User: The target is the reverse transcriptase RNase H-like domain-containing protein: MKPPVLVAPVPGRPLILYVAAQERSIGILFAQKNDEGKENALYYLSRTMMPNELKYSPIEKLCLALIFSIQKLKHYFQSHSIHLVSKANPLKYVMEKPVL
The starting antibody Fv is: VH: QVQLKESGPGLVAPSQSLSITCTVSGFSLTDNNIHWVRQPPGKGLEWLGMMIMGRVENYNSALKSRLSISKDNSKSQVFLKMNSLQTDDTAMYYCASSSFDDDPGMEYWGQGTSVTVSS VL: DIVMTQSPSSLAMSVGQKVTMNCKSSQSLFLPLLGNNRLAWYQQKPGQSPKLLIYFASTRESGVPDRFIGSGSGTDFTLTISSVEAEDLADYFCQQYVNVLQTFGGGTKVEIK

Co-folded model of the target and the binder:
């Protein structure tokens, strides 16, 4: 079952995925460029980390955010190319196809 | 200490543009969401838009064509611009912040700045 | 857009009485992925900025007295002040923050007799 989407993505355009982590929470934001080249927000989620997750290193927390987005929002990864944006270099790889 | 403070023009003529500055201290703009909210005299709160995670803007559907939000990270400032003002745009304008740490909604608010649209 | 409807628009109570106000949304505010309702309550005292009282429908913000009780889920939510005090004179607003678009209710004005 797909989660609710307030703004439908335009087919055939890449999605931009931002991931971030704070002390106790991870956050993700899906966006897409409109016809004017400006980014429109499509979906934003955050969650509190579990106790065992709080001990992860900063890079591990960013990977957790990416995994969270794949697990919860699979349909975006299956239907669009995904461009990942993150503060850490290993998480900046462009995603051409859904990865699960 | 987290603080937000709005600064605006006070009085604006109809059909002109409004520019309001929100100056932020105590947190990074890239780590928080900044909202703009207005309140006409004697009326309720109206959400205008937000800058999400310091990166992407989203706007009230009815007002989207007249609004833009931008930032200057070096000055810790977020800007609201509204075009084509009318007298019913007279309101108190607030900026507010939310963190995705615990995701509690708009936890911190500025004092607001009064804007009157009058000829 | 998600429409938020508050009732009553105003009420007046004596100190010590129970205050109940309702907030209804045009769509469910429950996020199955996260297991919570994205509904917040704000208090605005005369001449002041709004102040966050409740988030996730029922979680009190730090420093908020325990007489403020948020309840409900899905589309129907309630803010209760179990024993109202004179300082609770304010407008109360509900707000949905399900995702990228956010909406306030029209407010409930609480007066103290």
């Amino acid at each position: 079952m797909k989660p609710p989407v307030l703004v439908a993505p335009v087919p055939g355009r890449p999605l931009i995925l931002y991931v971030a982590a704070q002390e106790r929470s991870i956050g993700i934001l899906f966006a897409q460029k409109n016809d004017e080249g400006k980014e429109n927000a499509l979906y934003y989620l955050s969650r509190t980390m579990m106790p065992n997750e709080l001990k992860y290193s900063p890079i591990e927390k960013l990977c957790l955010a990416l995994i969270f987005s794949i697990q919860k929002l699979k349909h975006y990864f299956q239907s669009h190319s995904i461009h990942l944006v993150s503060k850490a270099n290993p998480l900046k790889y462009v995603m051409e196809k859904p990865v699960l | 200490q987290v603080q937000l403070k709005e600064s605006g023009p006070g009085l604006v003529a109809p059909s002109q543009s409004l520019s309001i500055t929100c100056t932020v201290s105590g947190f990074s703009l890239t780590d928080n969401n900044i909202h703009w909210v207005r309140q006409p005299p004697g009326k309720g709160l109206e959400w205008l838009g937000m800058m999400i995670m310091g990166r992407v803007e989203n706007y009230n559907s009815a007002l989207k064509s007249r609004l833009s939000i931008s930032k200057d990270n070096s000055k810790s400032q977020v800007f609201l611009k509204m075009n084509s003002l009318q007298t019913d745009d007279t309101a108190m304008y607030y900026c507010a912040s939310s963190s995705f740490d615990d995701d509690p909604g708009m936890e911190y608010w500025g004092q607001g700045t009064s804007v009157t649209v009058s000829s | 857009d998600i429409v938020m409807t508050q009732s009553p628009s105003s009420l007046a109570m004596s100190v010590g009485q129970k205050v109940t106000m309702n907030c209804k949304s045009s769509q469910s505010l429950f996020l199955p992925l996260l297991g919570n309702n994205r509904l917040a309550w704000y208090q605005q005292k005369p001449g002041q900025s709004p102040k966050l009282l409740i988030y996730f429908a029922s979680t009190r913000e730090s420093g908020v007295p325990d007489r403020f009780i948020g309840s409900g889920s899905g589309t129907d939510f309630t803010l209760t002040i179990s024993s109202v005090e004179a300082e609770d004179l304010a407008d109360y607003f509900c707000q949905q923050y399900v995702n990228v678009l956010q909406t306030f209710g029209g407010g409930t004005k609480v007066e103290i007799k």

Advisor: Every structure and outcome discussed here is predicted, and none comes from measurement.

User: Numbering each chain sequentially, is the mutant with light Leu31 to Gln and light Val98 to Ile a weaker or stronger partner?

Advisor: Stronger, the predictions say, so it becomes the current lead. Light Leu31 only grazes target Tyr43 and Leu45, whereas the glutamine amide hydrogen-bonds to that tyrosine. Light position 98 has no consistent contact either way. Heavy Asp102 also gains hydrogen bonds to target Thr48. The glutamine plausibly helps, though neither mutation is tested alone.

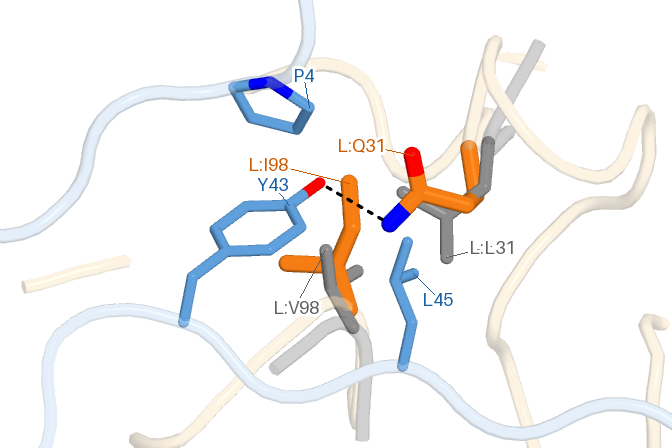
Light Leu31 to Gln and Val98 to Ile near target Pro4, Tyr43 and Leu45, with old side chains gray, new ones orange and target residues blue. Each close-up shows one of several predicted models, with close polar atoms joined by dashes; the description keeps to bonds found in a majority of the models.

User: Could you check whether heavy Met53 to Thr with heavy Asp102 to Leu gives a stronger partner?

Advisor: No, a far weaker one is predicted. In the lead, heavy Met53 lies against target Tyr18, Val19, Ala20, Leu29 and Tyr44. Threonine is probably too short for that hydrophobic patch, and a leucine side chain cannot hydrogen-bond to target Thr48. The mutant has no reliable pose to confirm either explanation.

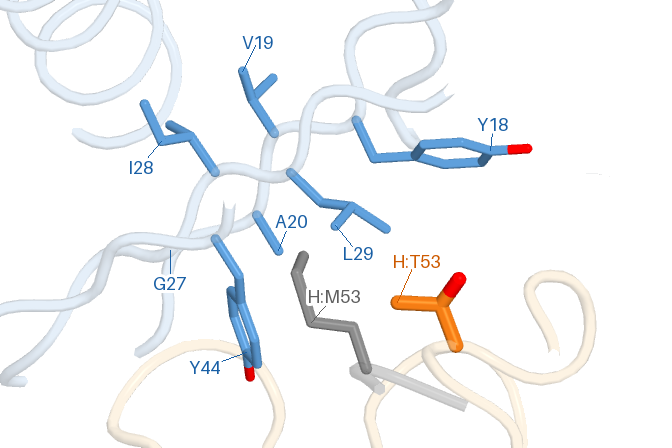
Heavy Met53 to Thr near target Tyr18, Ala20, Leu29 and Tyr44.

User: Is binding preserved with heavy Val56 to Met, light Pro32 to Tyr and light Leu33 to Gln?

Advisor: No, predicted binding is reduced. Heavy Met56 keeps target Leu29, Glu39 and Ala41 but trades Tyr18 for Ala31. Light position 32 shifts from target Met1 and Pro4 to Lys2 and Pro3. Light Gln33 hydrogen-bonds to target Tyr43 but gives up leucine's packing against Pro3, Tyr43 and Leu45. Lost hydrophobic contact may be the cost.

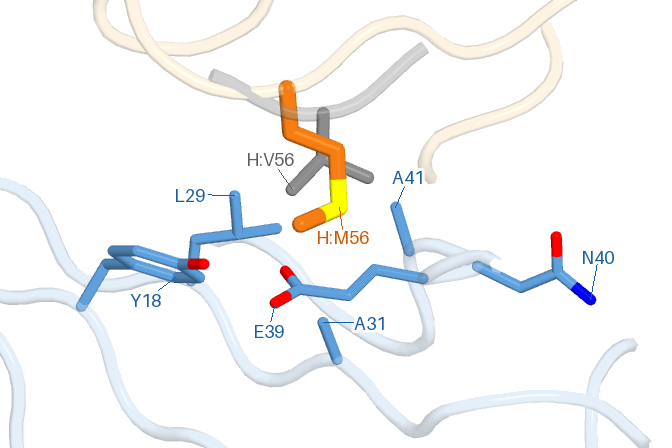
Heavy Val56 to Met near target Tyr18, Leu29 and Ala31.

User: Which way does affinity move with heavy Val56 to Tyr and light Pro32 to Tyr?

Advisor: Sharply downward in the prediction, and the antibody cannot be placed with confidence. Heavy Val56 sits among target Tyr18, Leu29, Glu39 and Ala41, on strands where an aromatic ring may not fit. Losing the rigid proline could also loosen light CDR1.

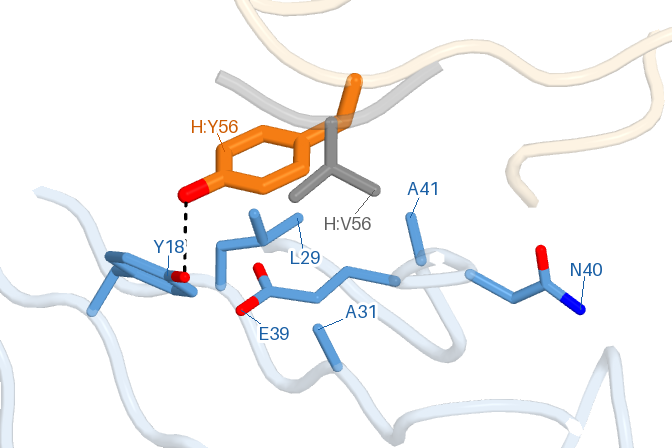
Heavy Val56 to Tyr near target Tyr18, Leu29, Glu39 and Ala41.

User: Does the antibody bind better with heavy Val56 to Ser and light Leu101 to Ala?

Advisor: No, it is expected to bind far worse, and no dependable pose emerges. Small, polar serine would cover little of the target surface that valine does. Light Leu101 has no lasting target contact in the lead, so any effect there may be indirect.

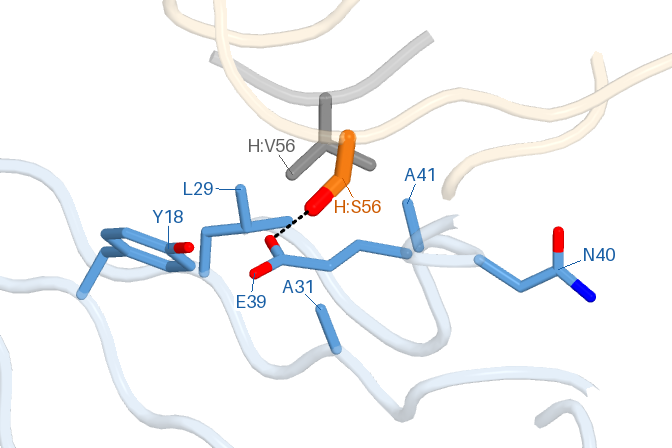
Heavy Val56 to Ser near target Tyr18, Leu29 and Ala41.

User: What is the net effect of light Leu33 to Thr and light Leu34 to Met?

Advisor: Essentially none on predicted binding, so the current lead stays. Light Thr33 touches target Lys72 but loses leucine's contacts with Pro3, Tyr43 and Leu45. Light Met34 rests on target Leu45 and Phe68 just as leucine does, suggesting that a flexible hydrophobic substitute serves there.

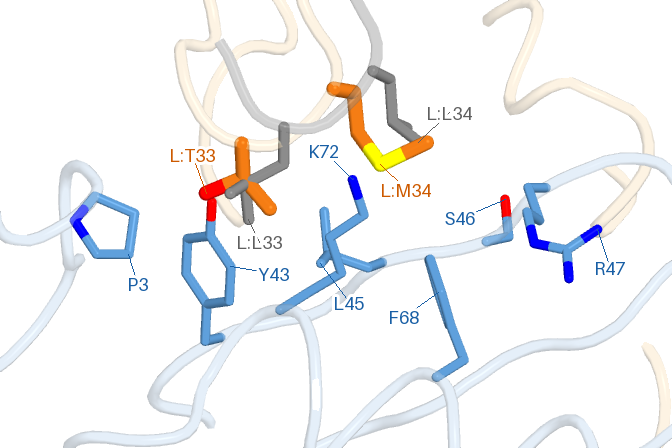
Light Leu33 to Thr and Leu34 to Met near target Leu45, Phe68 and Lys72.

User: Is the mutant with heavy Val56 to Ile and light Ile98 to Val a weaker or stronger partner?

Advisor: Weaker, as modelled. Heavy Ile56 meets the same target residues as valine, light Val98 picks up target Leu6, and heavy Met53 loses target Tyr18. Isoleucine's extra methyl might disturb nearby packing, but the contacts give no clear explanation.

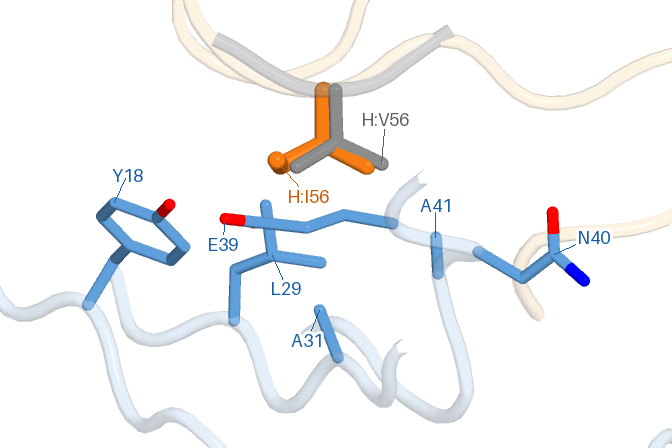
Heavy Val56 to Ile near target Tyr18, Leu29, Glu39 and Ala41.

User: Does heavy Val56 to Leu with light Asn99 to Lys give a stronger partner than the current lead?

Advisor: No, a much weaker one is predicted, with no trustworthy pose. Leucine reaches farther than valine and may crowd the target strands. Light Asn99 lies against target Leu6, a nonpolar neighbor that probably suits a charged lysine poorly. Either mutation could be responsible.

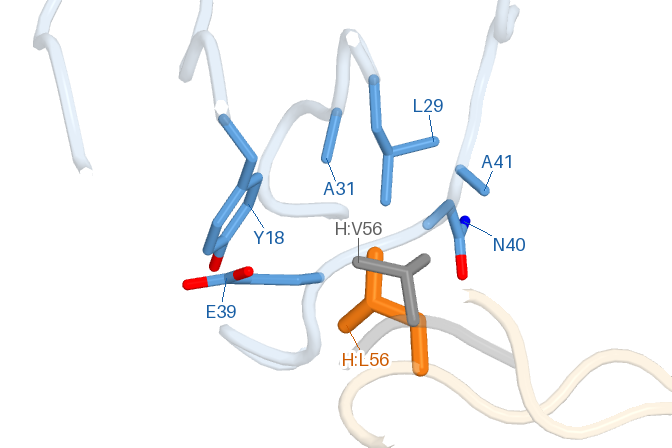
Heavy Val56 to Leu near target Tyr18, Leu29 and Ala41.

User: Is binding preserved with heavy Ile52 to Leu, heavy Arg55 to Ser and light Leu101 to Ile?

Advisor: No, computed binding is reduced. Heavy Leu52 still touches target Leu29 and Tyr44, heavy Ser55 still touches target Tyr18, and light position 101 remains unengaged. Heavy CDR3 contacts shift, with Asp102 gaining a salt bridge to target Arg24 and heavy Phe100 losing target Gly27. These mixed changes leave the cause unclear.

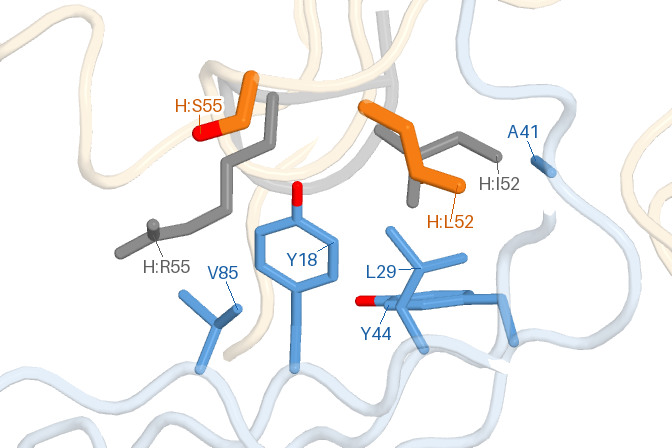
Heavy Ile52 to Leu and Arg55 to Ser near target Tyr18, Leu29 and Tyr44.

User: Where does affinity go with heavy Asp31 to Tyr, heavy Arg55 to Gly and light Leu101 to Asn?

Advisor: Steeply downward, by prediction, leaving the pose uncertain. In the lead, heavy Asp31 contacts target Gln22, heavy Arg55 leans on target Tyr18, and light Leu101 has no regular partner. Glycine would remove that side-chain packing and may slacken heavy CDR2, but the mutations' effects cannot be separated.

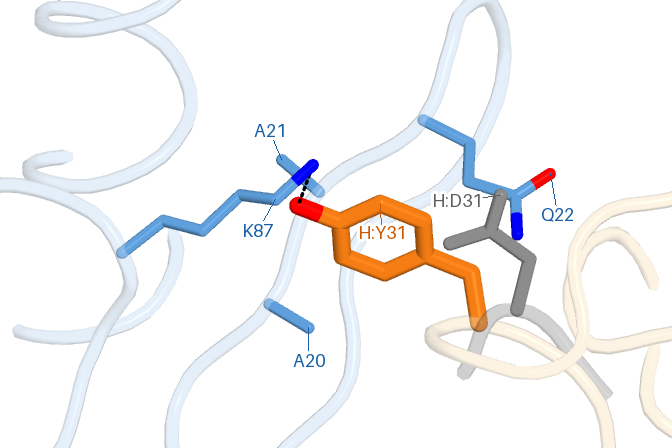
Heavy Asp31 to Tyr near target Gln22 and Lys87.

User: Is binding better with heavy Asp102 to Tyr, heavy Asp103 to Phe and light Pro32 to Gln?

Advisor: No, it is predicted to be far worse. Heavy position 102 loses its hydrogen bonds to target Thr48, and heavy position 103 its faint contact with target Tyr44 and Ser46. Neither new ring finds a stable partner, so the bulk seems to buy nothing. Light Gln32 keeps target Met1 but loses Pro4.

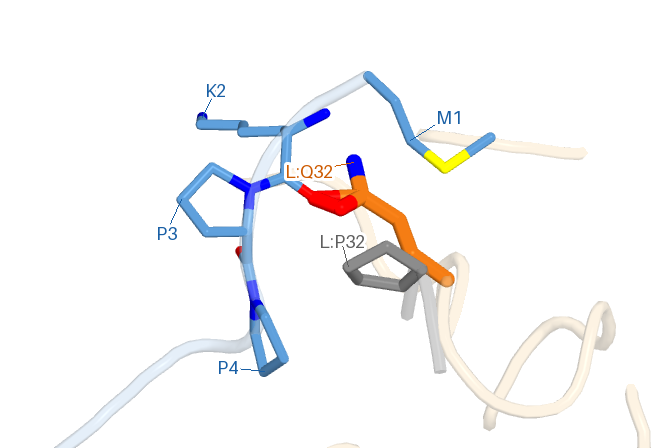
Light Pro32 to Gln near target Met1 through Pro4.

User: What is the net effect of light Pro32 to Val, Leu33 to Thr and Ile98 to Val?

Advisor: No real change in predicted binding, and the current lead is kept. Light Val32 lets go of target Met1 and Pro4. Light Thr33 loses target Pro3 but hydrogen-bonds to Tyr43 and touches Leu45 and Lys72, perhaps compensating. Light position 98 stays unengaged. Tolerance of light Val98 here hints that heavy Ile56 caused the loss when those two were paired.

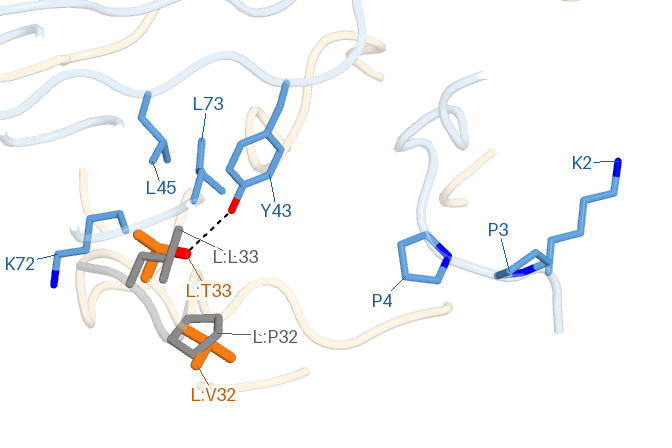
Light Leu33 to Thr and Pro32 to Val near target Pro4, Tyr43, Leu45 and Lys72.

User: Is the mutant with heavy Phe100 to Thr and light Asn99 to Arg weaker or stronger?

Advisor: Far weaker in the prediction, without a credible pose. Heavy Phe100 spreads across target Ala20, Gln22, Gly27, Tyr44 and Ser46. The small alanine and glycine probably leave room that a ring fills and threonine cannot. Light Arg99 would also bring charge near target Leu6.

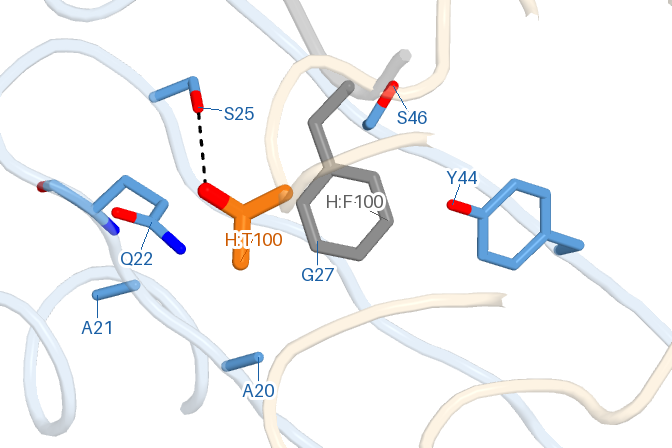
Heavy Phe100 to Thr near target Ala20, Gly27 and Tyr44.

User: Could you check whether heavy Asp101 to Thr with heavy Pro104 to Lys gives a stronger partner?

Advisor: Yes, a far stronger one is predicted, and it becomes the current lead. Heavy Asp101 hydrogen-bonds to target Thr48, whereas threonine settles against target Ala20, Ala21, Gln22, Ser25, Ile26 and Gly27, hydrogen-bonding to Ser25. An uncharged side chain is probably easier to bury on these strands. Heavy Ser99 gains a backbone hydrogen bond to target Tyr44, while heavy Asp31 loses target Gln22. Heavy position 104 has no persistent contact either way, but removing proline may let the loop rearrange.

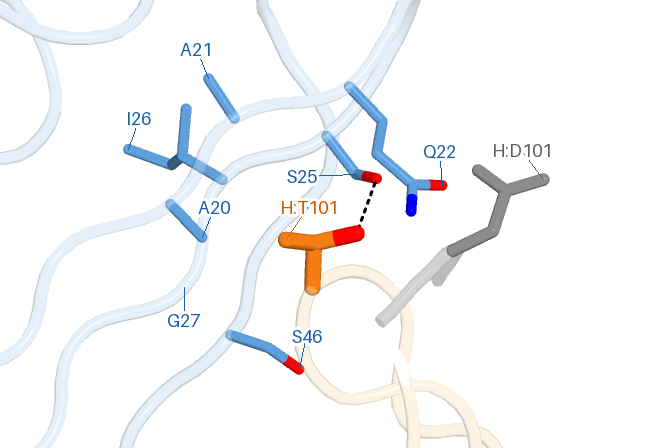
Heavy Asp101 to Thr near target Ala20, Gln22 and Ser25, with the old binder laid onto the new pose.

User: Is binding preserved with heavy Glu57 to Val and light Leu34 to Phe?

Advisor: No, modelled binding is greatly reduced, and the pose is unresolved. Heavy Glu57 pairs its backbone with target Glu39 and forms a salt bridge with target Lys38, which valine cannot make. Light Leu34 lies against target Leu45 and Arg47, where phenylalanine may be too bulky.

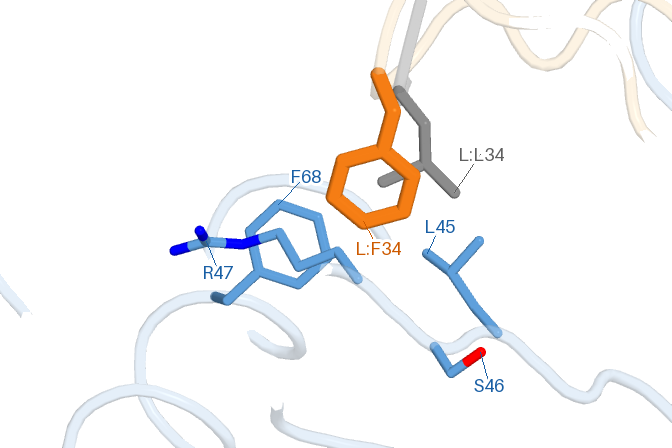
Light Leu34 to Phe near target Leu45, Arg47 and Phe68.

User: Which way does affinity move with heavy Ser99 to Glu, heavy Phe100 to Ile and light Leu34 to Tyr?

Advisor: Far downward, as computed, with no convincing placement. In the lead, heavy Ser99 and Phe100 hydrogen-bond through their backbones to target Tyr44, and the phenylalanine covers target Ala20, Gly27, Ile28, Leu29 and Tyr44. Adding charge and removing the ring could disrupt this, while light Tyr34 might crowd target Leu45 and Arg47.

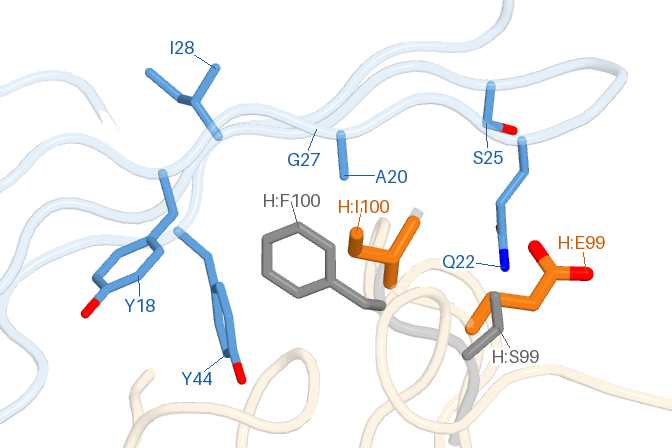
Heavy Phe100 to Ile and Ser99 to Glu near target Ala20, Gly27, Ile28 and Tyr44.

User: Does the antibody bind better with heavy Thr30 to Ser, Asp31 to Tyr and Asp103 to Asn?

Advisor: Yes, better by prediction, making this the current lead. Heavy Tyr31 exchanges a salt bridge to target Lys87 for packing against target Ala20 and Gln22, and heavy Thr101 gains a hydrogen bond to that glutamine. Heavy Ser30 drops a marginal contact with target Lys87, while heavy Asn103 keeps aspartate's contacts with target Tyr44 and Ser46. The new ring plausibly contributes, but it also appears in an earlier mutant that fares badly, so context seems to matter.

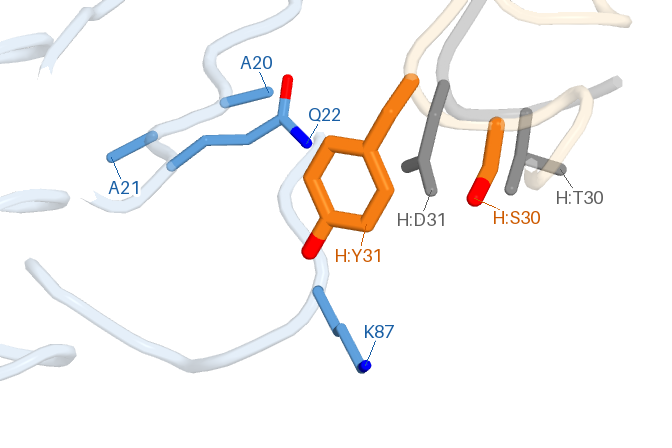
Heavy Asp31 to Tyr and Thr30 to Ser near target Ala20, Gln22 and Lys87.

User: Which design is best overall?

Advisor: That latest lead: VH: QVQLKESGPGLVAPSQSLSITCTVSGFSLSYNNIHWVRQPPGKGLEWLGMMIMGRVENYNSALKSRLSISKDNSKSQVFLKMNSLQTDDTAMYYCASSSFTDNKGMEYWGQGTSVTVSS VL: DIVMTQSPSSLAMSVGQKVTMNCKSSQSLFQPLLGNNRLAWYQQKPGQSPKLLIYFASTRESGVPDRFIGSGSGTDFTLTISSVEAEDLADYFCQQYINVLQTFGGGTKVEIK

It carries light Leu31 to Gln and Val98 to Ile, plus heavy Thr30 to Ser, Asp31 to Tyr, Asp101 to Thr, Asp103 to Asn and Pro104 to Lys. It is predicted to bind far better than the starting antibody, with a confidently modelled interface.

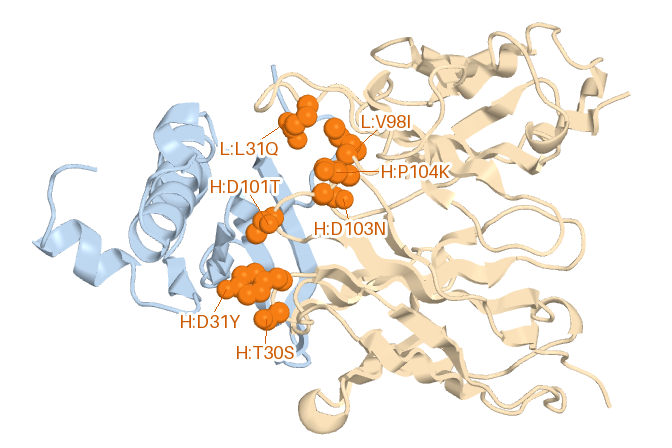
The final complex, with the target pale blue, the binder pale orange and side chains that differ from the start as orange spheres.

User: What does this target want from a binder?

Advisor: The predictions favor close, mostly uncharged packing on the target's strands. That means an aromatic ring at heavy 100 over target Ala20, Gly27 and Tyr44, a small hydrogen-bonding threonine at heavy 101 by target Ser25 and, in that setting, tyrosine at heavy 31. In heavy CDR2, they favor hydrophobic Ile52, Met53 and compact Val56 around target Tyr18 and Leu29, with an acid at heavy 57 facing target Lys38. On the light chain, they favor glutamine at 31 for target Tyr43 and leucine or methionine at 34 for target Leu45 and Phe68, while light 32 and 33 tolerate some change.

They disfavor replacing heavy Val56 or Phe100, putting large hydrophobic residues at heavy 102, adding positive charge at light 99, and placing rings at light 34. Each of these lessons is an inference from mutations made in combination.